Side-chain replacements in a minibinder against a mycobacterial aldolase/citrate lyase family protein

The target is an aldolase/citrate lyase family protein from Mycobacterium sp., possibly a single domain of it. The site comprises a strand, a neighboring helix and nearby loops.

Target sequence: MALNQNGPAWLFCPADRQERFEKAAAAADVVILDLEDGVAAKDREAARKALTDTLLDPERTVVRINPSATADHQLDLDALTRTSYT

Starting 73-residue binder: LNFDKYNITIKPIPISKNTIMYRIRVSRKDKKDEYDPYEALMFFKKDSSGAPNPVDPEKELFRFLEEIIDILQ

The two are predicted to dock like this:
Amino acid sequence: MALNQNGPAWLFCPADRQERFEKAAAAADVVILDLEDGVAAKDREAARKALTDTLLDPERTVVRINPSATADHQLDLDALTRTSYT
Amino acid sequence: LNFDKYNITIKPIPISKNTIMYRIRVSRKDKKDEYDPYEALMFFKKDSSGAPNPVDPEKELFRFLEEIIDILQ
Repeated sequence: MALNQNGPAWLFCPADRQERFEKAAAAADVVILDLEDGVAAKDREAARKALTDTLLDPERTVVRINPSATADHQLDLDALTRTSYT
Repeated sequence: LNFDKYNITIKPIPISKNTIMYRIRVSRKDKKDEYDPYEALMFFKKDSSGAPNPVDPEKELFRFLEEIIDILQ
């Protein structure tokens, strides 16, 4: 739903860089909070915590998770159940 | 903003007959080895009436690049 009605500017933001979230949201129509390539494996637990603590607009915020063949995949999905993001 | 400090690549990718997605990557020239590039997408499309969105893609792309670089500083 959110993806079909959003404007043209989409920005990836590493999910462990919470200090950047508001600036990214101000700069783009959709923010893609990245748990995969934007975040080193050692930092992904912190990124998941930042994800559950954020208050970005879920209508304009999406999350990129790690591939299903990785151990992080299920951890990412579990974290998403604690958020309003899809 | 000083674009000379950055490597900027923009790749147009047609995704349908009415939509082009621009893939944008921005990184610092002097710190390539120390962090990943920032990645962004910008969609240029026409609605069913033929109206472009955004109306001026070069202007909106430049504005978006300025915002991305501001975040990187």

The binder's third strand pairs with the backbone of target Pro8, Trp10 and Phe12, while its helix lies against the target's strand and helix. All structures and binding changes here come from computation, not measurement. Residues belong to the binder unless marked as the target's.

1. Problem: Tyr38, on the pairing strand, hydrogen-bonds to and rests against target Arg20; helix residue Glu67 touches target Ala27. Should p.Tyr38Asp with p.Glu67Lys go forward? Solution: Yes; predicted binding improves, and this variant becomes the working design. Asp38 forms a salt bridge with target Arg20, and Lys67 keeps the alanine contact. Charge pairing may explain the gain, though neither replacement is tested alone.

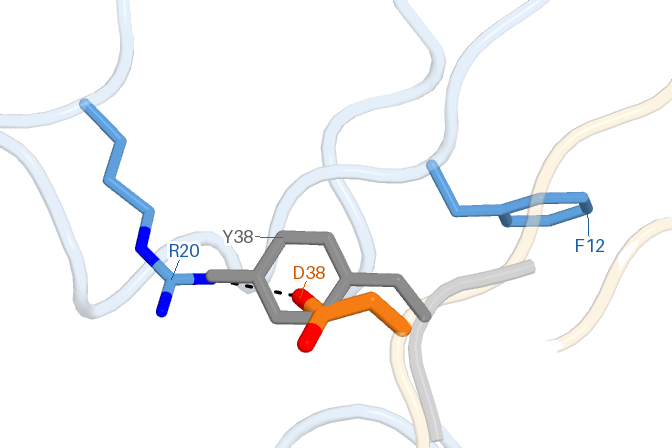
p.Tyr38Asp near target Phe12 and Arg20, with the old side chain gray, the new orange and target residues blue. Dashes in these pictures mark polar contacts in a single prediction; the discussion ignores those that don't recur across predictions.

2. Problem: On the helix, Phe64 meets target Ala9 and Ala28, and Lys67 meets target Ala27. Should p.Phe64Ala with p.Lys67Arg be avoided? Solution: Yes; predicted binding drops sharply. No reliable binding arrangement emerges, perhaps because removing the ring leaves a hydrophobic gap.

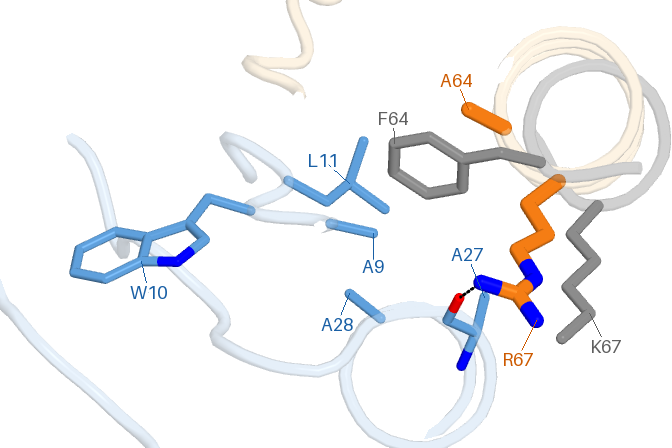
p.Phe64Ala and p.Lys67Arg near target Ala9, Ala27 and Ala28.

3. Problem: Strand residue Glu39 pairs with and lies against target Phe12, while Ala40 touches target Leu11. Could p.Glu39Asp with p.Ala40Asp weaken the interaction? Solution: Yes; a large loss is predicted. The binder cannot be placed with confidence. Burying a carboxylate against leucine is a plausible cost.

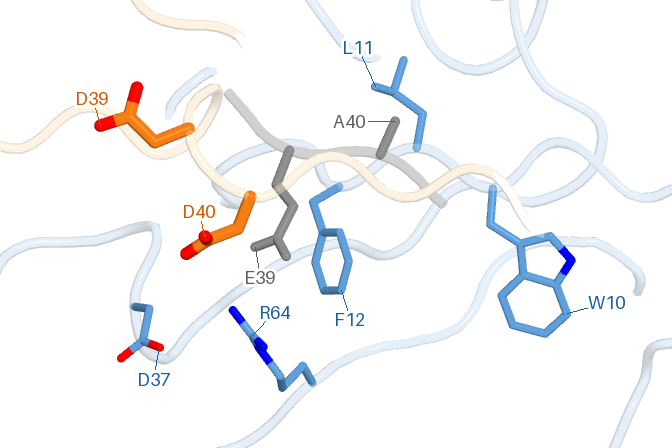
p.Glu39Asp and p.Ala40Asp, laid onto the earlier pose, near target Trp10, Leu11 and Phe12.

4. Problem: Along the strand, Leu41 pairs with target Trp10 and touches target Phe12; Met42 covers target Pro8 and Ala9. Keep or toss p.Leu41Ile with p.Met42Tyr? Solution: Toss; modelled binding worsens. The same contacts persist, so they do not explain the loss.

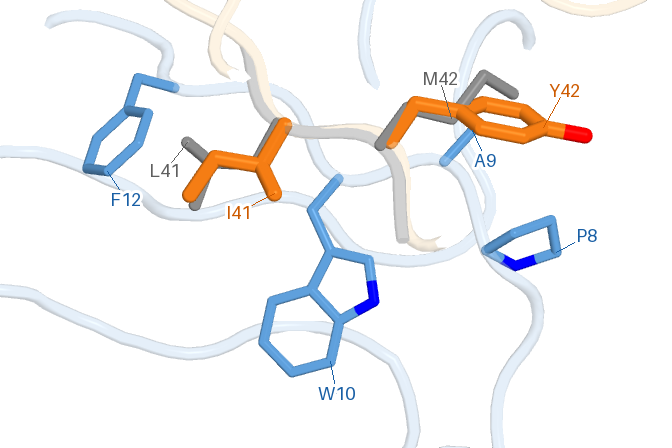
p.Leu41Ile and p.Met42Tyr near target Pro8, Ala9, Trp10 and Phe12.

5. Problem: Met42 covers target Pro8 and Ala9, and strand residue Lys45 grazes target Asn4. Should p.Met42Val with p.Lys45Leu advance? Solution: No; the pair is predicted to undermine binding. Leu45 reaches target Leu3, but Val42 only brushes methionine's partners, and Ala40 loses target Leu11. Valine may be too short.

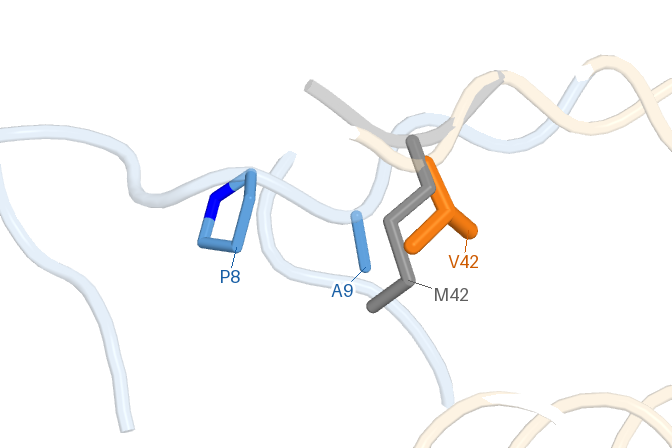
p.Met42Val near target Pro8 and Ala9.

6. Problem: Ala40 touches target Leu11, and Lys45 grazes target Asn4. Should p.Ala40Gly with p.Lys45Pro be avoided? Solution: Yes; computed binding drops. Gly40 makes only faint contact and Pro45 none that lasts. Glycine's flexibility and proline's missing amide hydrogen could both unsettle the strand.

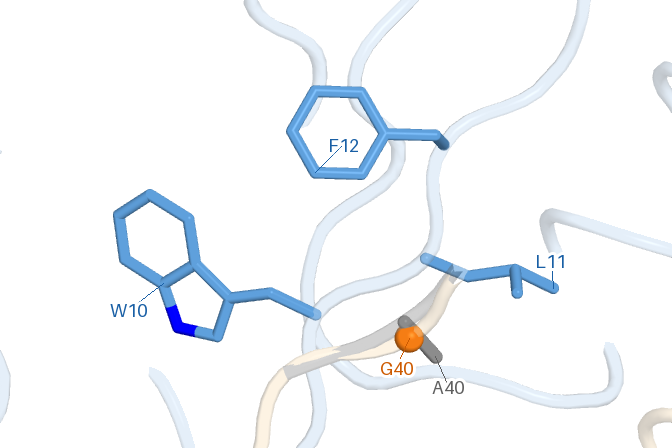
p.Ala40Gly near target Trp10, Leu11 and Phe12.

7. Problem: Met42 covers target Pro8 and Ala9, while helix residue Ile68 meets target Leu11. Could p.Met42Ile with p.Ile68Arg weaken the interaction? Solution: Yes; it is expected to weaken greatly. No dependable pose results. A charge facing leucine may be responsible, as may branching near the backbone at position 42.

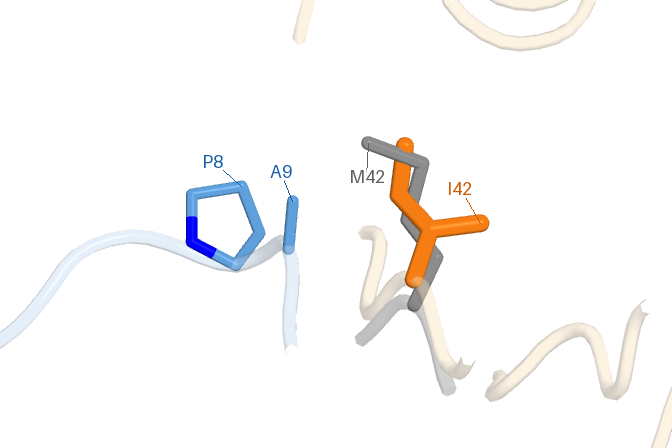
p.Met42Ile near target Pro8 and Ala9.

8. Problem: Leu41 contacts target Trp10 and Phe12, and Phe64 contacts target Ala9 and Ala28. Keep or toss p.Leu41Ile with p.Phe64Ile? Solution: Toss; predicted binding is far worse. Ile41 retains its contacts, but Ile64 scarcely reaches the target, and the binder shifts. Lost aromatic packing may outweigh a new salt bridge from Asp70 to target Lys23.

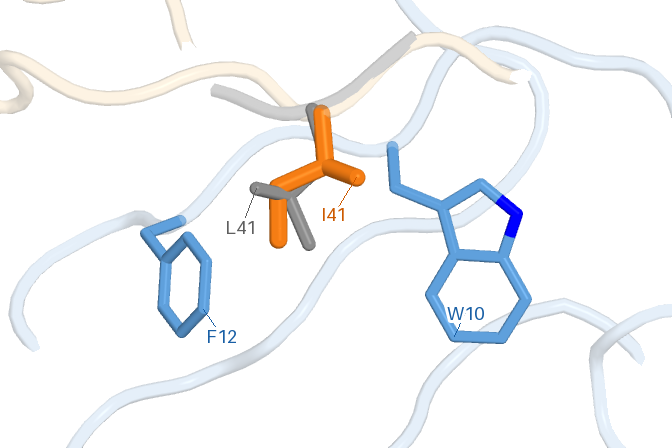
p.Leu41Ile near target Trp10 and Phe12.

9. Problem: Asp38 forms a salt bridge with target Arg20, and helix residue Asp70 grazes target Lys23. Should p.Asp38Met with p.Asp70Glu go forward? Solution: Yes; modelled binding improves, and both enter the working design. Met38 lies against target Leu11, Cys13 and Arg20, while Glu70 remains peripheral. Asp36 now forms salt bridges with target Arg17 and Arg20, so the variant seemingly adds hydrophobic packing without sacrificing charge pairing.

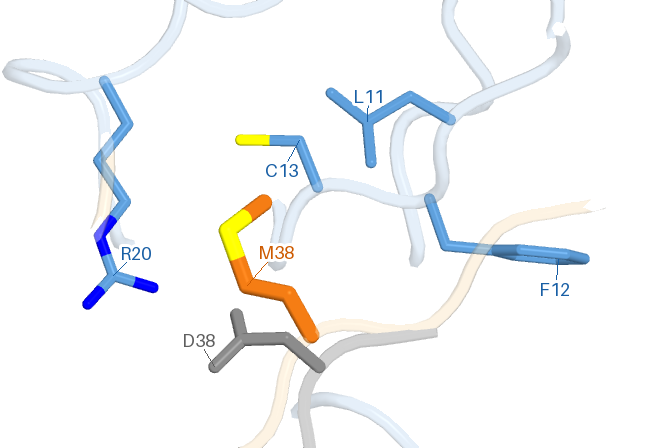
p.Asp38Met near target Leu11, Cys13 and Arg20.

10. Problem: Glu39 pairs with target Phe12; loop residue Ser48 has no steady partner. Should p.Glu39Arg with p.Ser48Lys be avoided? Solution: Not necessarily; the prediction is neutral, and the working design stands. Met38 loses target Cys13, but Arg39 keeps the backbone bond, which probably depends little on side-chain charge.

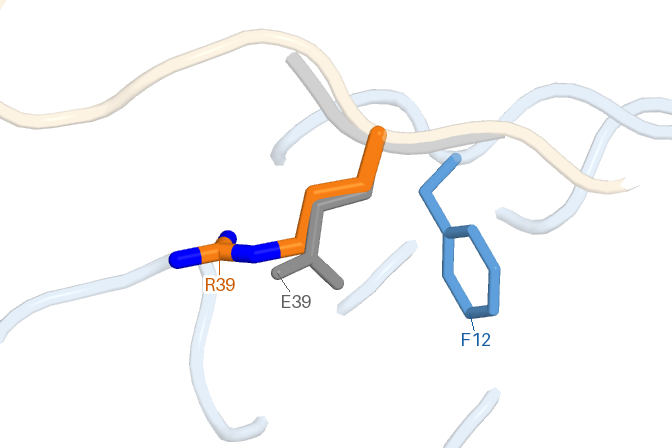
p.Glu39Arg near target Phe12.

11. Problem: Loop residues Asp4 and Pro37 make no lasting target contact. Could p.Asp4Asn with p.Pro37Ala weaken the interaction? Solution: Unlikely; it is predicted to strengthen, and both join the working design. Asn4 stays uninvolved, while Ala37 grazes target Arg20, whose bridge to Asp36 is lost. However, Tyr35 gains a backbone hydrogen bond to target Arg17 and packing against target Val39 and Ala40. Removing proline may let the loop settle closer.

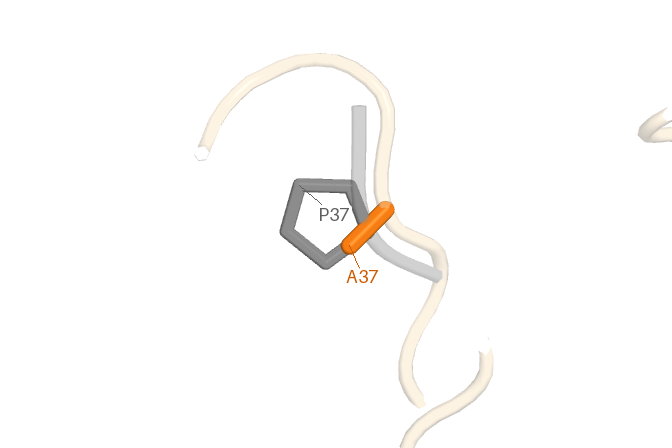
p.Pro37Ala, with no target residue close enough to draw.

12. Problem: Ala40 touches target Leu11, and Phe64 now meets target Ala9, Leu11 and Ala28. Keep or toss p.Ala40Phe with p.Phe64Asp? Solution: Toss; computed binding worsens. Phe40 takes over the old ring's partners, Asp64 only brushes target Ala9, and the binder shifts. The relocated ring may compensate only partly.

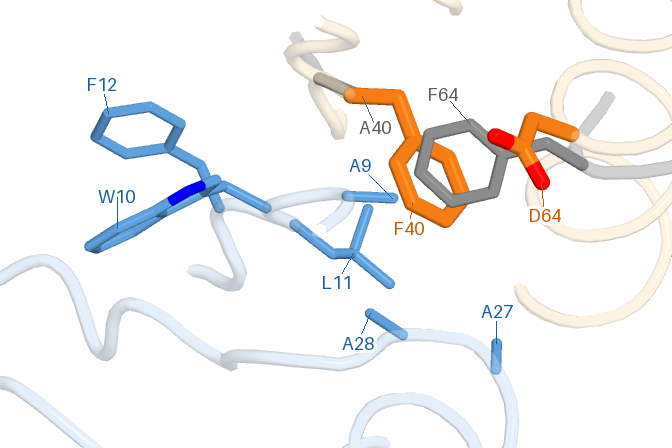
p.Ala40Phe and p.Phe64Asp near target Ala9, Leu11, Ala27 and Ala28.

13. Problem: Tyr35 contacts target Arg17, Gly38, Val39 and Ala40; Leu41 contacts target Trp10 and Phe12. Should p.Tyr35Trp with p.Leu41Val advance? Solution: No; predicted binding suffers. Trp35 covers the target loop but lacks the bond to target Arg17, and Val41 keeps its backbone pairing but loses target Phe12. Either loss could matter.

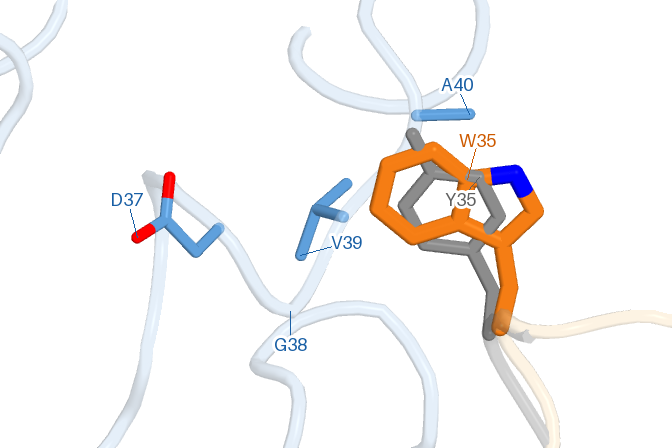
p.Tyr35Trp near target Asp37, Gly38, Val39 and Ala40.

14. Problem: Met42 touches target Pro8; its strand neighbor Phe43 pairs with that proline and rests against it and target Trp10. Should p.Met42Val with p.Phe43Leu be avoided? Solution: Yes; modelled binding drops. Leu43 keeps the backbone bond but trades target Trp10 for target Gly7, Val42 makes scant contact, and the pose moves. Smaller side chains probably cover this end poorly.

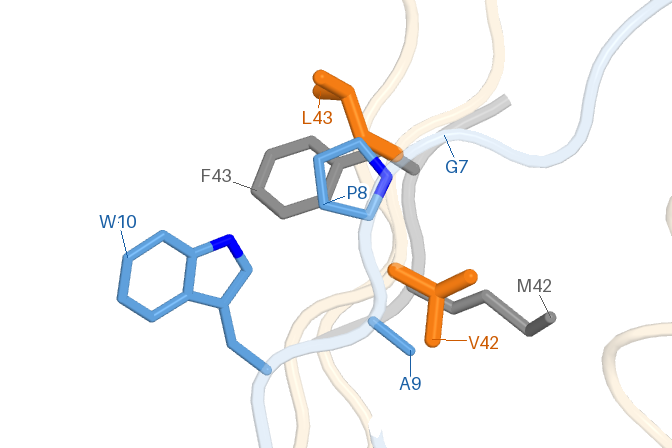
p.Met42Val and p.Phe43Leu near target Gly7, Pro8, Ala9 and Trp10.

15. Problem: Tyr35 contacts target Arg17 and the target's Gly38–Ala40 loop; Lys67 touches target Ala27. Could p.Tyr35Thr with p.Lys67Val weaken the interaction? Solution: Yes; weakening is predicted. Val67 preserves its contact, but Thr35 has no steady partner, suggesting that threonine cannot span the gap.

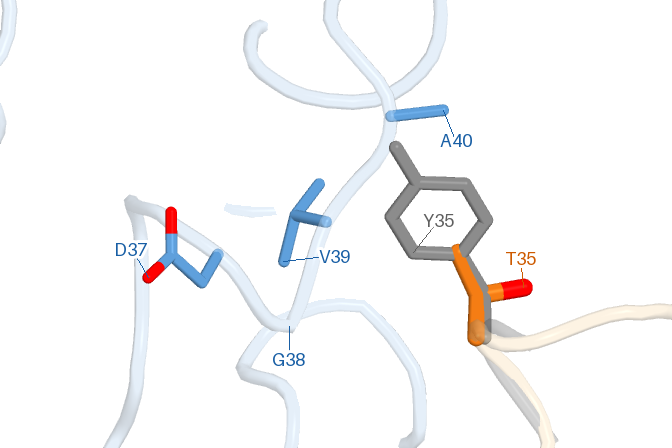
p.Tyr35Thr near target Asp37, Gly38, Val39 and Ala40.

16. Problem: Loop residue Asp36 forms a salt bridge with target Arg17, and Glu39 pairs with target Phe12. Keep or toss p.Asp36Tyr with p.Glu39Lys? Solution: Toss; computed binding falls steeply. Tyr36 now pairs with target Phe12, and Lys39 moves to target Gly7 and Ala9. The strand apparently slips out of register, pulling Tyr35 from its partners.

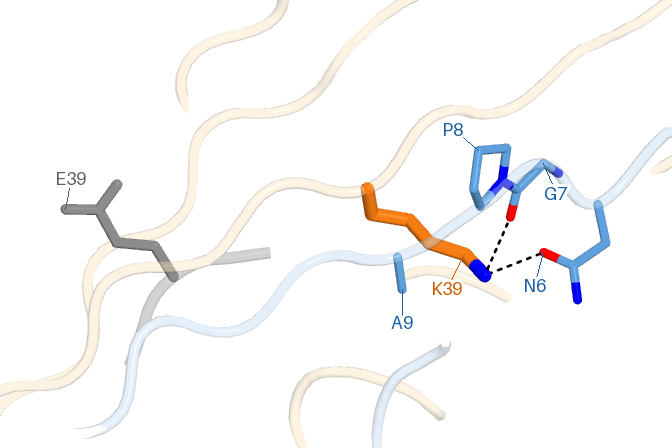
p.Glu39Lys, with the old binder laid onto the new pose, near target Gly7, Pro8 and Ala9.

17. Problem: Asp36 bridges to target Arg17, and Met38 meets target Leu11, Cys13 and Arg20. Should p.Asp36Pro with p.Met38Ile go forward? Solution: No; predicted binding is much weaker. Pro36 holds no steady contact, Ile38 only skims the surface, and Ile68 loses target Leu11. Losing charge pairing and packing together probably explains the decline.

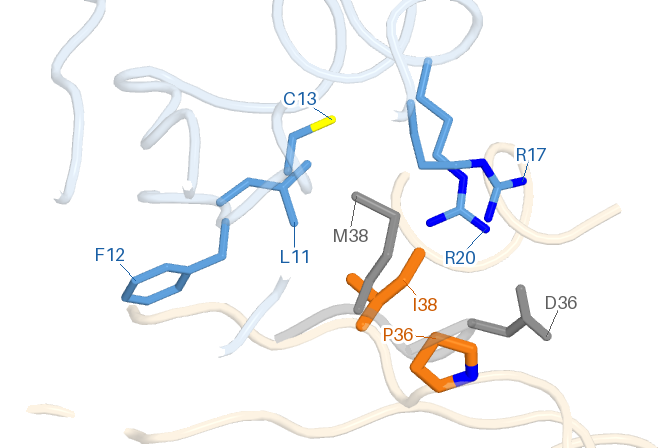
p.Asp36Pro and p.Met38Ile near target Leu11, Cys13, Arg17 and Arg20.

18. Problem: Asp36 bridges to target Arg17, and Met42 touches target Pro8. Should p.Asp36Gln with p.Met42Val be avoided? Solution: Yes; binding is expected to drop. Both new residues make only glancing contacts, and Tyr35 loses its bond to target Arg17. Neutral glutamine cannot form a salt bridge, though short valine may share the blame.

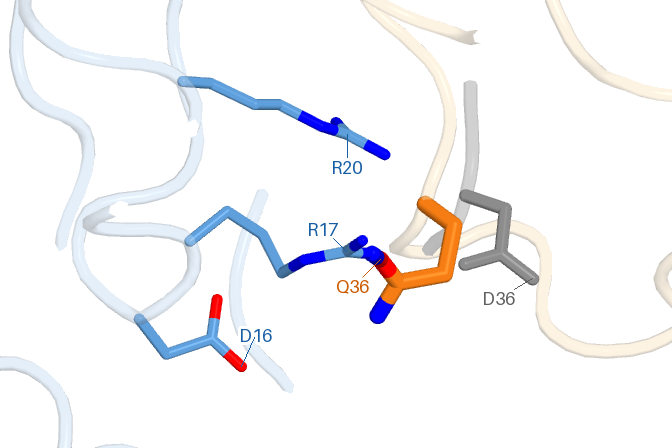
p.Asp36Gln near target Asp16, Arg17 and Arg20.

19. Problem: Met42 and loop residue Pro54 both touch target Pro8. Could p.Met42Trp with p.Pro54Leu weaken the interaction? Solution: Unlikely; predicted binding stays similar, and the working design stands. Both retain that contact, and Trp42 adds target Ala9, suggesting room for bulk with little reward.

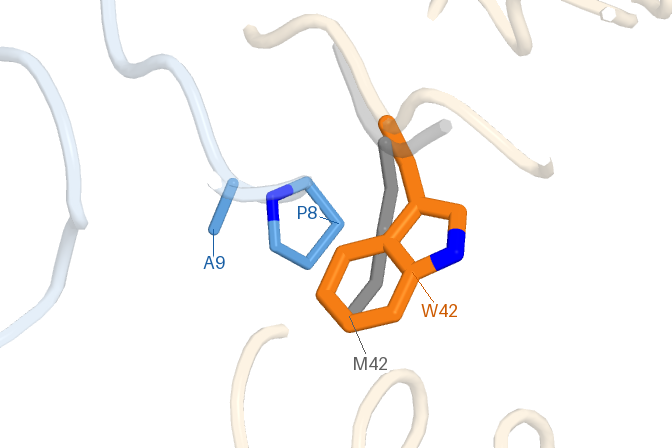
p.Met42Trp near target Pro8 and Ala9.

The best design is variant 11, carrying p.Asp4Asn, p.Pro37Ala, p.Tyr38Met, p.Glu67Lys and p.Asp70Glu relative to the start. It is predicted to bind far better than the starting binder, with a confidently modelled interface.

Final sequence: LNFNKYNITIKPIPISKNTIMYRIRVSRKDKKDEYDAMEALMFFKKDSSGAPNPVDPEKELFRFLEKIIEILQ

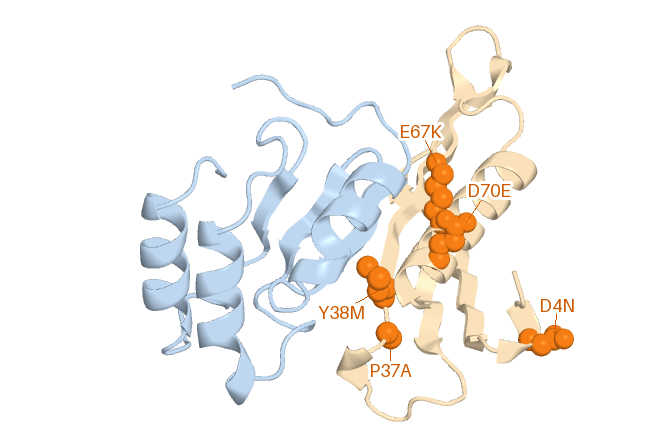
The final complex, with the target pale blue, the binder pale orange and side chains that differ from the start as orange spheres.

The predictions favor a strand whose positions 39, 41 and 43 pair with the backbone of target Phe12, Trp10 and Pro8, respectively. Around it, they favor nonpolar packing: long, flexible Met38, small Ala40, Leu41 and aromatic Phe43, with Phe64, Ile68 and Ile71 covering target Leu11 and the target helix. In the preceding loop, they favor aromatic Tyr35, acidic Asp36 facing target Arg17, and possibly alanine over proline at 37. Arginine at 39 and tryptophan at 42 appear tolerated.

They disfavor shrinking the rings at 35, 43 or 64, placing charges at 40 or 68, removing the acid at 36, and putting glycine or proline in the strand. Side chains branched next to the backbone also fare poorly at 38, 41 and 42. Because every variant combines two replacements, each single-position preference remains an inference.